Side-chain replacements in a nanobody against bacterial spermidine synthase

The target is a bacterial spermidine synthase, with the sequence: MKAQIYNWHGWCGETEPDRLRAYYLEALAACGFKVLRIAEHYFTPQGYTALFLLAESHFAIHTFPEHSRTYLELSSCVPLPFARFTADFTADTTPNP

The binder, a nanobody numbered sequentially along its chain, starts as: QVQLVESGGALVQPGGSLRLSCAASGFTSNYLLARWYRQAPGKEREWVAGMLRLSGYTSYEDSVKGRFTISRDDARNTVYLQMNSLKPEDTAVYYCNVYDWTDYWGQGTQVTVSS

Here is the predicted structure of the unmutated complex.
């Protein structure tokens, strides 16, 4: 039996770790995900990575301050919260429309 | 500049209803979240409700679920909080918040639930 996994990635212009973490905690919860843990790391001289462990899912943030861009990734086994998240971000994932 | 002005706070009896409004000027169409917070006397400000701008999905603090509804009217640049089945413990100053990587706050509107 093949596991059903849904994958999404996107970019945004915000690079401040505290802002990114706070927003995506609230956004994932609103879409129906349960955030279990966050592992994060600050790089020298710059850059930030966070991995959000979700129930049956994970979400990643990777900042590239030198390029004013942040990479975002969601991988999930649960289709309804995944569809909610991707519909929200597909409409407004670029910082300069 | 973004300015937020709350209105609709009043004295109301338990079981009653109120609708709070948050009118924005300079309101950007790119905001990420609209929220309501409240602060009761002697307590810290607490989150009540939030809404994602694009999808409109909402979340609520447990004690208000099923009684409160956050919504918006984009044509009027206004966010609402419909409060039903009000209880004395809902007594607080209610603050509108808009988030677009920076928090914008209103001045608050007083809601008092008392017989």
């Amino acid at each position: 039996m093949k596991a059903q996994i849904y994958n999404w990635h996107g970019w945004c212009g915000e690079t401040e770790p505290d802002r990114l973490r706070a927003y995506y905690l609230e956004a994932l919860a609103a879409c129906g995900f349960k955030v279990l843990r966050i592992a994060e790391h600050y790089f020298t001289p710059q850059g930030y990575t966070a991995l959000f462990l979700l129930a049956e899912s994970h979400f990643a943030i990777h900042t590239f301050p030198e390029h004013s861009r942040t990479y975002l990734e969601l991988s999930s086994c649960v289709p309804l919260p995944f569809a909610r998240f991707t519909a929200d971000f597909t409409a407004d994932t670029t910082p300069n429309p | 500049q973004v300015q937020l002005v709350e209105s609709g706070g009043a004295l109301v009896q338990p079981g009653g209803s109120l609708r709070l409004s948050c009118a924005a000027s300079g309101f950007t169409s790119n905001y990420l979240l609209a929220r309501w917070y409240r602060q009761a006397p002697g307590k810290e400000r607490e989150w009540v409700a939030g809404m994602l701008r694009l999808s409109g999905y909402t979340s609520y603090e447990d004690s208000v679920k099923g009684r409160f509804t956050i919504s918006r009217d984009d044509a009027r640049n206004t966010v609402y909080l419909q409060m039903n089945s009000l209880k004395p413990e809902d007594t607080a100053v209610y603050y509108c918040n808009v988030y677009d990587w920076t928090d914008y706050w209103g001045q608050g509107t007083q809601v008092t639930v008392s017989s």

Every structure and effect described here is a computed prediction, and none has been confirmed by experiment.

The first design changes Arg53 to Phe in the binder's CDR2 loop, and it should bind less avidly than its parent, the starting nanobody. Arg53 forms a salt bridge with target Asp92. Phenylalanine offers an acidic partner neither charge nor a hydrogen bond donor, which may explain the loss, although no reliable pose emerges to show its contacts. The parent stays as it is.

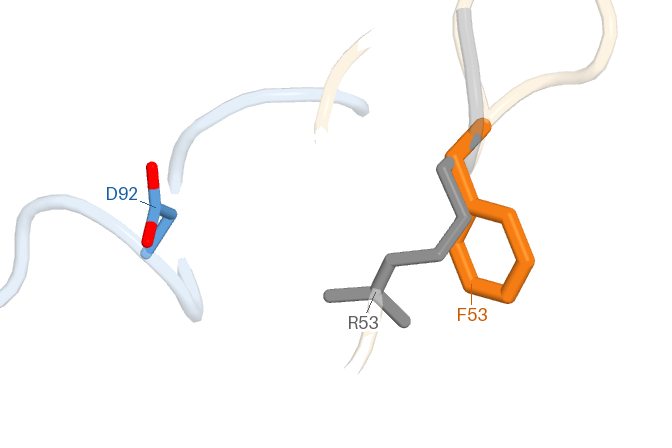
Binder Arg53 to Phe near target Asp92, with the old side chain in gray, the new one in orange and the target residue in blue. The close-ups each come from a single predicted structure, whose polar contacts are dashed; only those that persist from model to model count as bonds in the text.

Replacing binder Ser55 with Glu, also in CDR2, produces much weaker predicted binding. The serine lies against target Asp88 and hydrogen bonds to it through both backbone and side chain. The new complex is uncertain, but a longer, negatively charged side chain would probably crowd and repel that aspartate. Serine is retained.

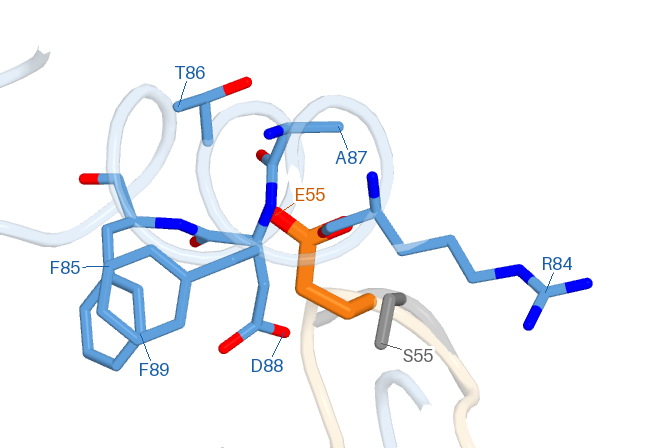
Binder Ser55 to Glu, overlaid on the parent's pose, with target residues Arg84 through Phe89.

When Leu33 to Met is introduced into the parent's CDR1, predicted binding declines. Leu33 rests against Tyr23 and Glu26 on a target helix. Methionine is also hydrophobic, but it is unbranched and more flexible, so it may fill this space less well. The design cannot be placed confidently on the target and is set aside.

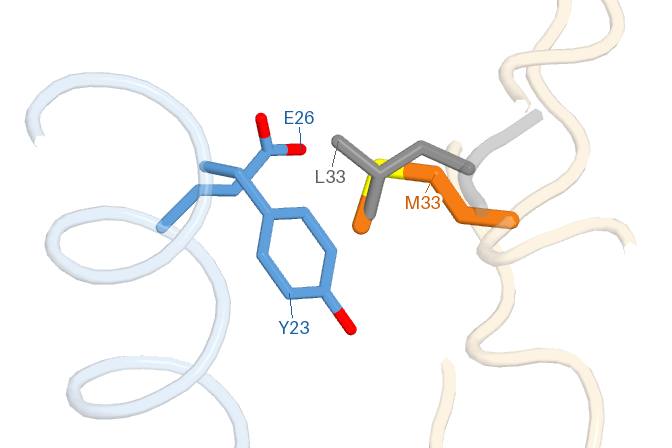
Binder Leu33 to Met beside target Tyr23 and Glu26.

For Leu33 to Gly at the same binder position, the computed verdict is strongly detrimental. Glycine removes the whole side chain that meets target Tyr23 and Glu26, and it gives the backbone more freedom. Either change could matter, and without a dependable pose the two cannot be separated. Leucine stays.

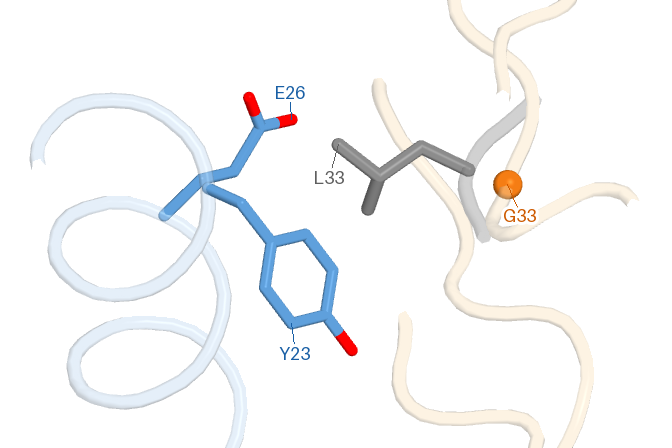
Binder Leu33 to Gly, overlaid on the parent's pose, with target Tyr23 and Glu26.

The Trp101 to His design, altered in CDR3, should bind less avidly than the parent. Binder Trp101 spreads across target Glu14, Arg19, Leu20 and Tyr23, and its backbone hydrogen bonds to Arg19. Histidine's contacts are unresolved, but its smaller, more polar ring would likely cover less of this broad patch. The parent keeps tryptophan.

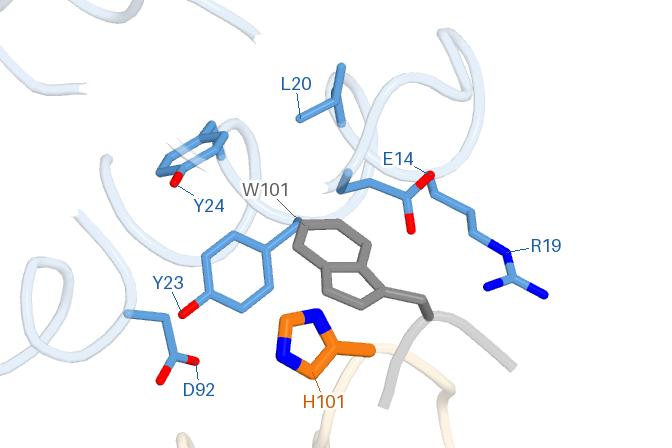
Binder Trp101 to His among target Glu14, Arg19, Leu20, Tyr23, Tyr24 and Asp92.

What Tyr57 to Trp produces in the binder's CDR2 is weaker predicted binding. Tyr57 leans on target Arg84, a common pairing of an aromatic ring with arginine. Tryptophan can pair with arginine too, so its bulk or shape may be the difficulty, though the prediction settles on no clear arrangement. The replacement is dropped.

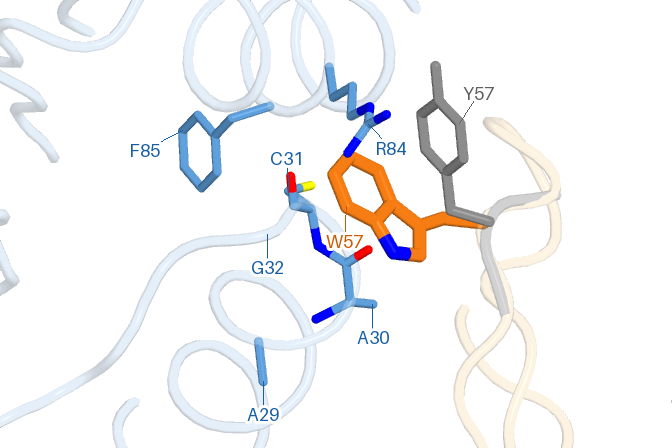
Binder Tyr57 to Trp, overlaid on the parent's pose, with target Ala29 through Gly32, Arg84 and Phe85.

When Leu52 to Val enters the parent's CDR2, modelled binding declines sharply. Leu52 touches target Ala27, Ala30 and Asp88, bridging two helical stretches. Valine is shorter and branches next to the backbone, so it plausibly cannot span the same gap. No trustworthy pose is available to check this, and leucine remains.

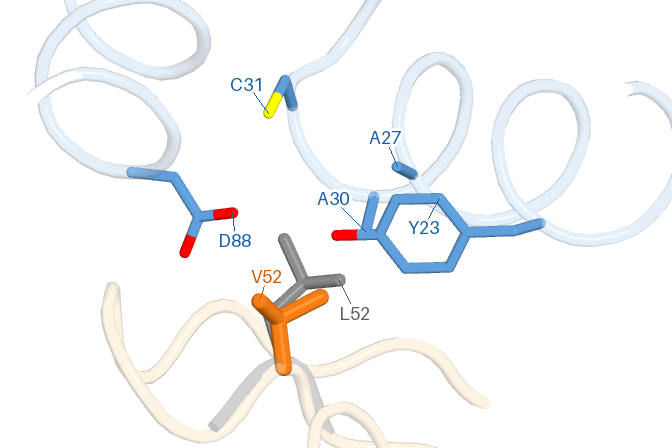
Binder Leu52 to Val, overlaid on the parent's pose, with target Tyr23, Ala27, Ala30, Cys31 and Asp88.

Binder Leu33 to Ala, back in CDR1, is predicted to be strongly detrimental. Only a methyl group remains where leucine meets target Tyr23 and Glu26, and the binder's placement becomes uncertain. Alanine lacks glycine's unusual flexibility, so the two results together suggest that lost side-chain volume is the main cost. The parent is unchanged.

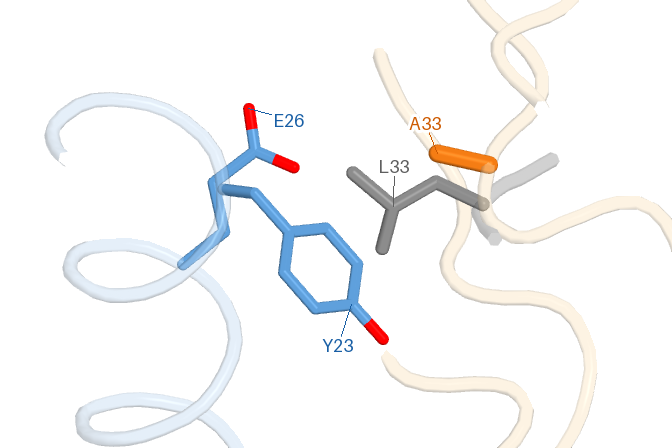
Binder Leu33 to Ala beside target Tyr23 and Glu26.

The Leu54 to Lys design, altered in CDR2, should bind more avidly than the parent. Binder Leu54 touches target Ala91 and Asp92, whereas the lysine lies against Ala87 and Asp88 and makes a backbone hydrogen bond to Asp88. A positive charge may suit this acidic stretch, although no salt bridge appears.

The whole pose also shifts. Binder Leu32 gains contact with target Phe89, binder Leu33 trades target Tyr23 and Glu26 for Ala30, and binder Leu52 trades target Ala27 for Cys31. The benefit may therefore be spread across the interface. This design becomes the parent.

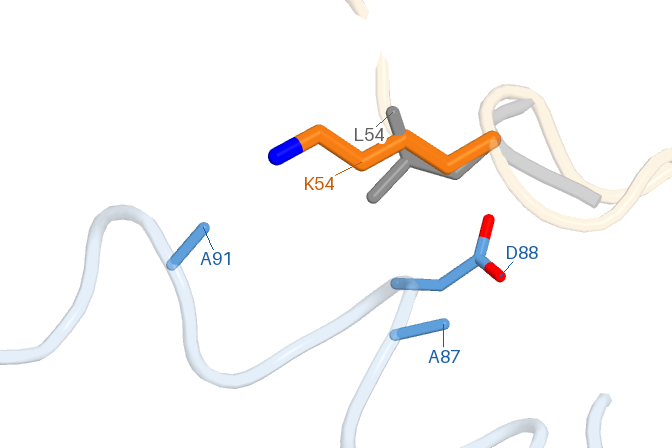
Binder Leu54 to Lys, with the earlier binder overlaid on the new pose, near target Ala87, Asp88 and Ala91.

Changing binder Leu52 to Arg produces much weaker predicted binding. In the new parent, this leucine nestles among target Ala30, Cys31, Asp88 and Phe89. Despite the aspartate, the site is largely nonpolar, and a long, charged side chain is probably hard to accommodate. The design has no convincing pose and is not carried forward.

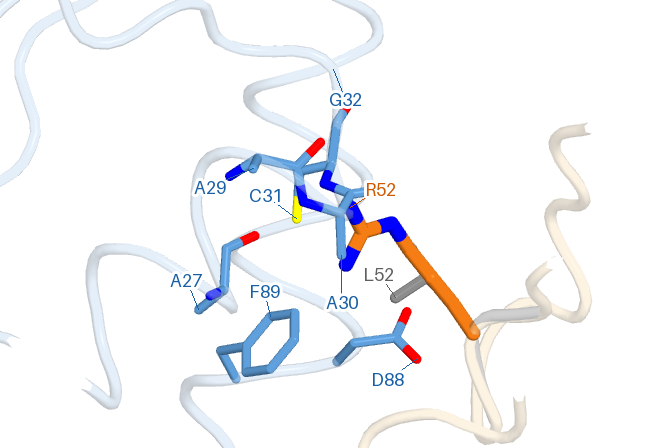
Binder Leu52 to Arg, overlaid on the parent's pose, with target residues including Ala30, Cys31, Asp88 and Phe89.

When Leu32 to Asn is introduced into the parent's CDR1, predicted binding improves greatly. Leucine contacts target Tyr23 and Phe89. Asparagine keeps both contacts and adds hydrogen bonds to Tyr23 and to the backbone of target Asp88. An amide of similar size apparently satisfies polar groups that leucine cannot.

Elsewhere, binder Ser55 now touches target Arg84 and binder Trp101 hydrogen bonds to target Asp92. Binder Lys54 loses its packing against target Asp88, and binder Asp100 comes close to the like charge of target Asp92. The new parent carries both Asn32 and Lys54.

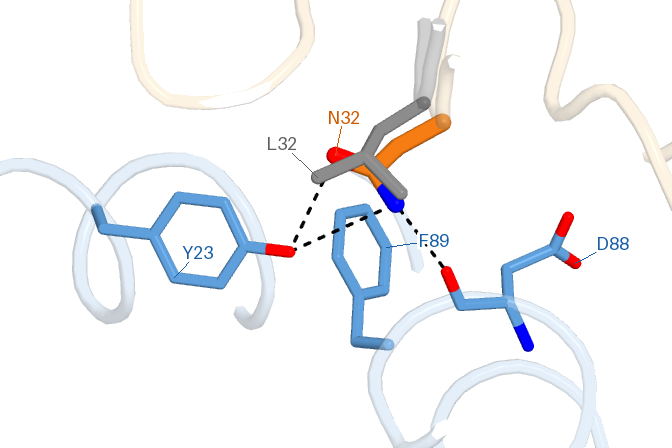
Binder Leu32 to Asn with target Tyr23, Asp88 and Phe89.

For binder Tyr57 to Glu, the computed verdict is strongly detrimental. Glutamate could in principle form a salt bridge with target Arg84, where the tyrosine rests, but no credible pose results. Taken with the tryptophan design, this suggests that the site prefers a ring of tyrosine's size, and that opposite charge is no substitute. Tyrosine stays.

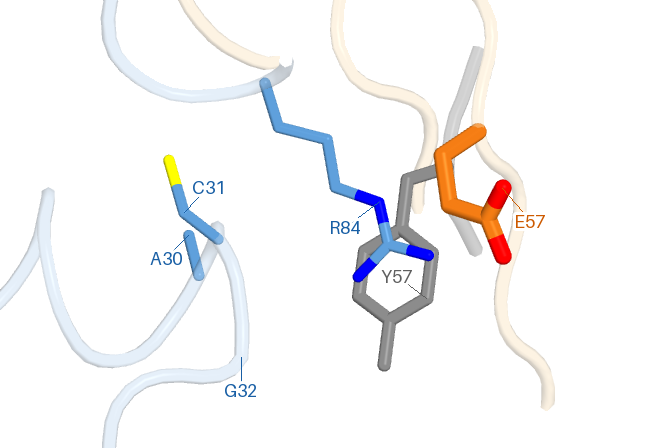
Binder Tyr57 to Glu with target Ala30, Cys31, Gly32 and Arg84.

The Tyr99 to Phe design, altered in CDR3, should bind about as well as the parent. Either ring sits against target Tyr23 and Glu26. The hydrogen bond that binder Tyr99 makes to the backbone of target Arg19 in the starting design is already absent in this parent, so the hydroxyl seems dispensable. Binder Asp100 also ceases to lie close to target Asp92, with no evident net gain. The parent keeps tyrosine.

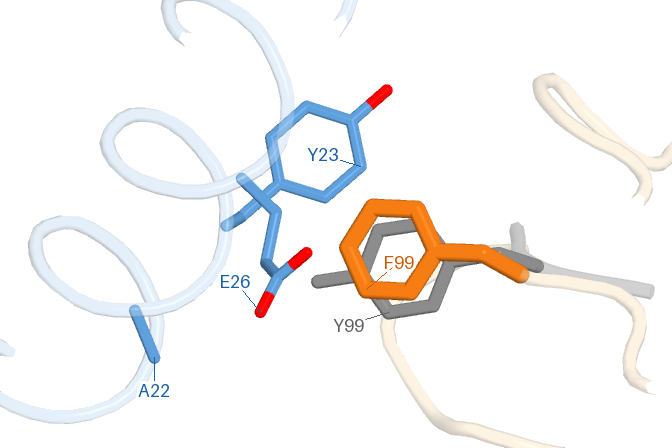
Binder Tyr99 to Phe with target Ala22, Tyr23 and Glu26.

What binder Trp101 to Gly produces is much weaker predicted binding. The tryptophan covers target Glu14, Arg19, Leu20 and Tyr23 and hydrogen bonds to Asp92, while glycine only grazes Tyr23. The close approach of binder Asp100 to target Asp92 disappears, but any relief is apparently small beside the loss of the indole ring. Tryptophan is retained.

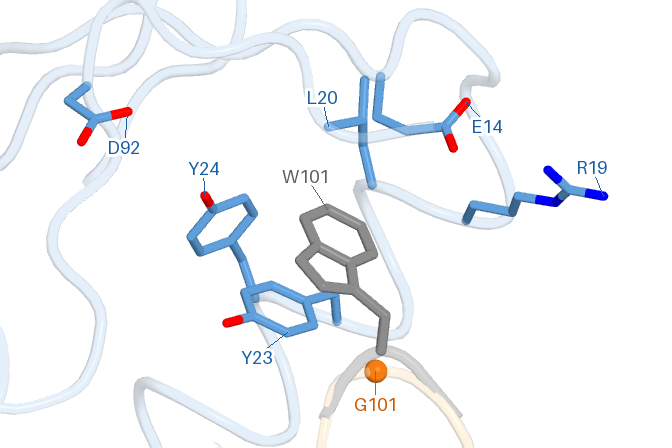
Binder Trp101 to Gly among target Glu14, Arg19, Leu20, Tyr23, Tyr24 and Asp92.

When Arg53 to Asn is introduced into the parent's CDR2, predicted binding improves. By now Arg53 lacks its original salt bridge and makes only a backbone hydrogen bond to target Asp88, which asparagine preserves. Binder Leu33 gains contact with target Phe89, and binder Lys54 again rests on target Asp88. A compact polar residue may let its neighbours settle closer, a reminder that a side chain's value depends on the current pose. Asn53 joins the parent.

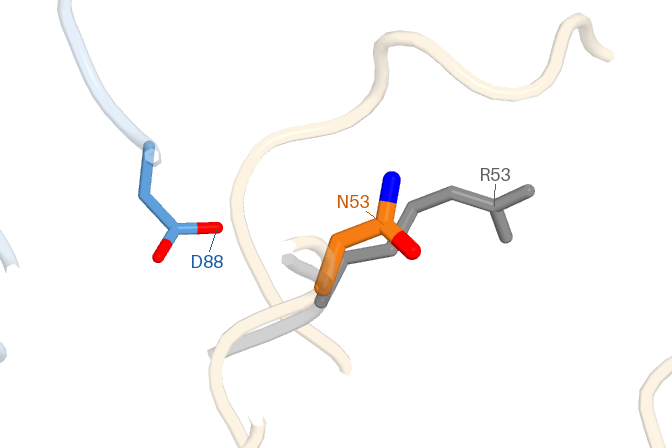
Binder Arg53 to Asn beside target Asp88.

Binder Lys54 to Ile is predicted to be strongly detrimental. Lys54 lies along target Ala87 and Asp88, with its backbone hydrogen bonded to Asp88. Isoleucine removes the charge and branches close to the backbone, where it might disturb that bond. Its pose is too uncertain to confirm this, though leucine also fares worse than lysine here. Lysine remains.

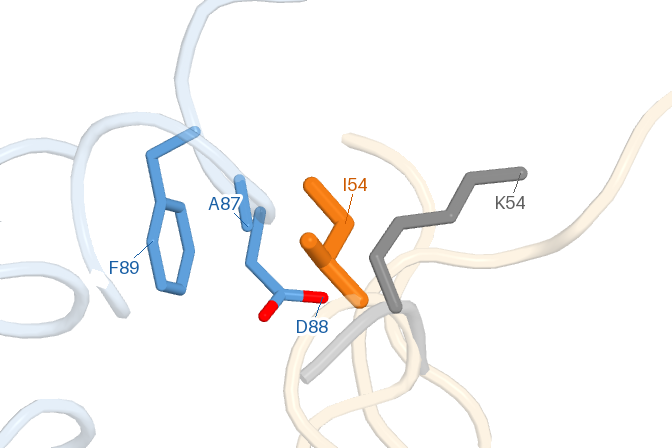
Binder Lys54 to Ile, overlaid on the parent's pose, with target Ala87, Asp88 and Phe89.

The best design combines Leu32 to Asn, Arg53 to Asn and Leu54 to Lys. Its interface is modelled with confidence, and it is predicted to bind far better than the starting nanobody.

Its sequence is: QVQLVESGGALVQPGGSLRLSCAASGFTSNYNLARWYRQAPGKEREWVAGMLNKSGYTSYEDSVKGRFTISRDDARNTVYLQMNSLKPEDTAVYYCNVYDWTDYWGQGTQVTVSS

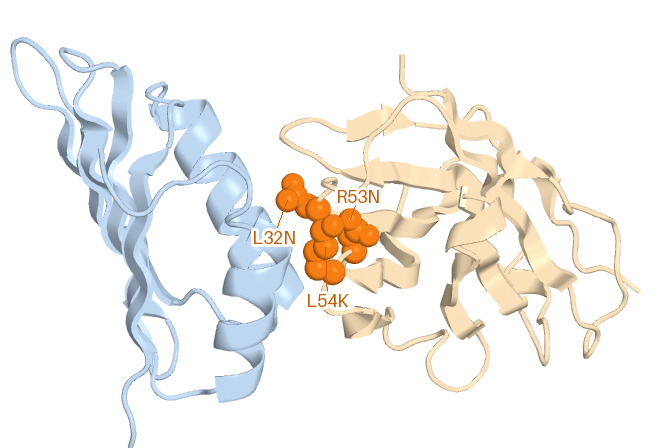
The final complex, with the target in pale blue, the binder in pale orange and the side chains that differ from the start as orange spheres.

Against this target, the predictions favor a binder that spans the helical surfaces around target Tyr23 and Asp88, combining close packing with hydrogen bonds. At binder position 32 they favor an amide that reaches both of those residues. In CDR2 they favor leucine at 52, a compact polar residue at 53 in the final pose, lysine at 54 and a small hydrogen bonding residue at 55, with the backbones of 53 to 55 all engaging target Asp88.

Aromatic side chains carry much of the remaining interface: tyrosine at binder position 57 against target Arg84, tyrosine or phenylalanine at 99, and tryptophan at 101 across the patch around target Leu20 and Tyr23. Leucine is preferred at binder position 33, although its alternatives are tested only before the pose shifts. Binder Arg35 forms a salt bridge with target Glu26 in both the starting and final designs, but its contribution is untested.

The predictions disfavor shrinking binder positions 33, 52 or 101, placing arginine at 52 or glutamate at 55 or 57, and putting phenylalanine at 53 or a branched hydrophobic residue at 54. Even replacements within a chemical class, such as methionine at 33 or tryptophan at 57, lower predicted binding, so shape appears to matter alongside chemistry.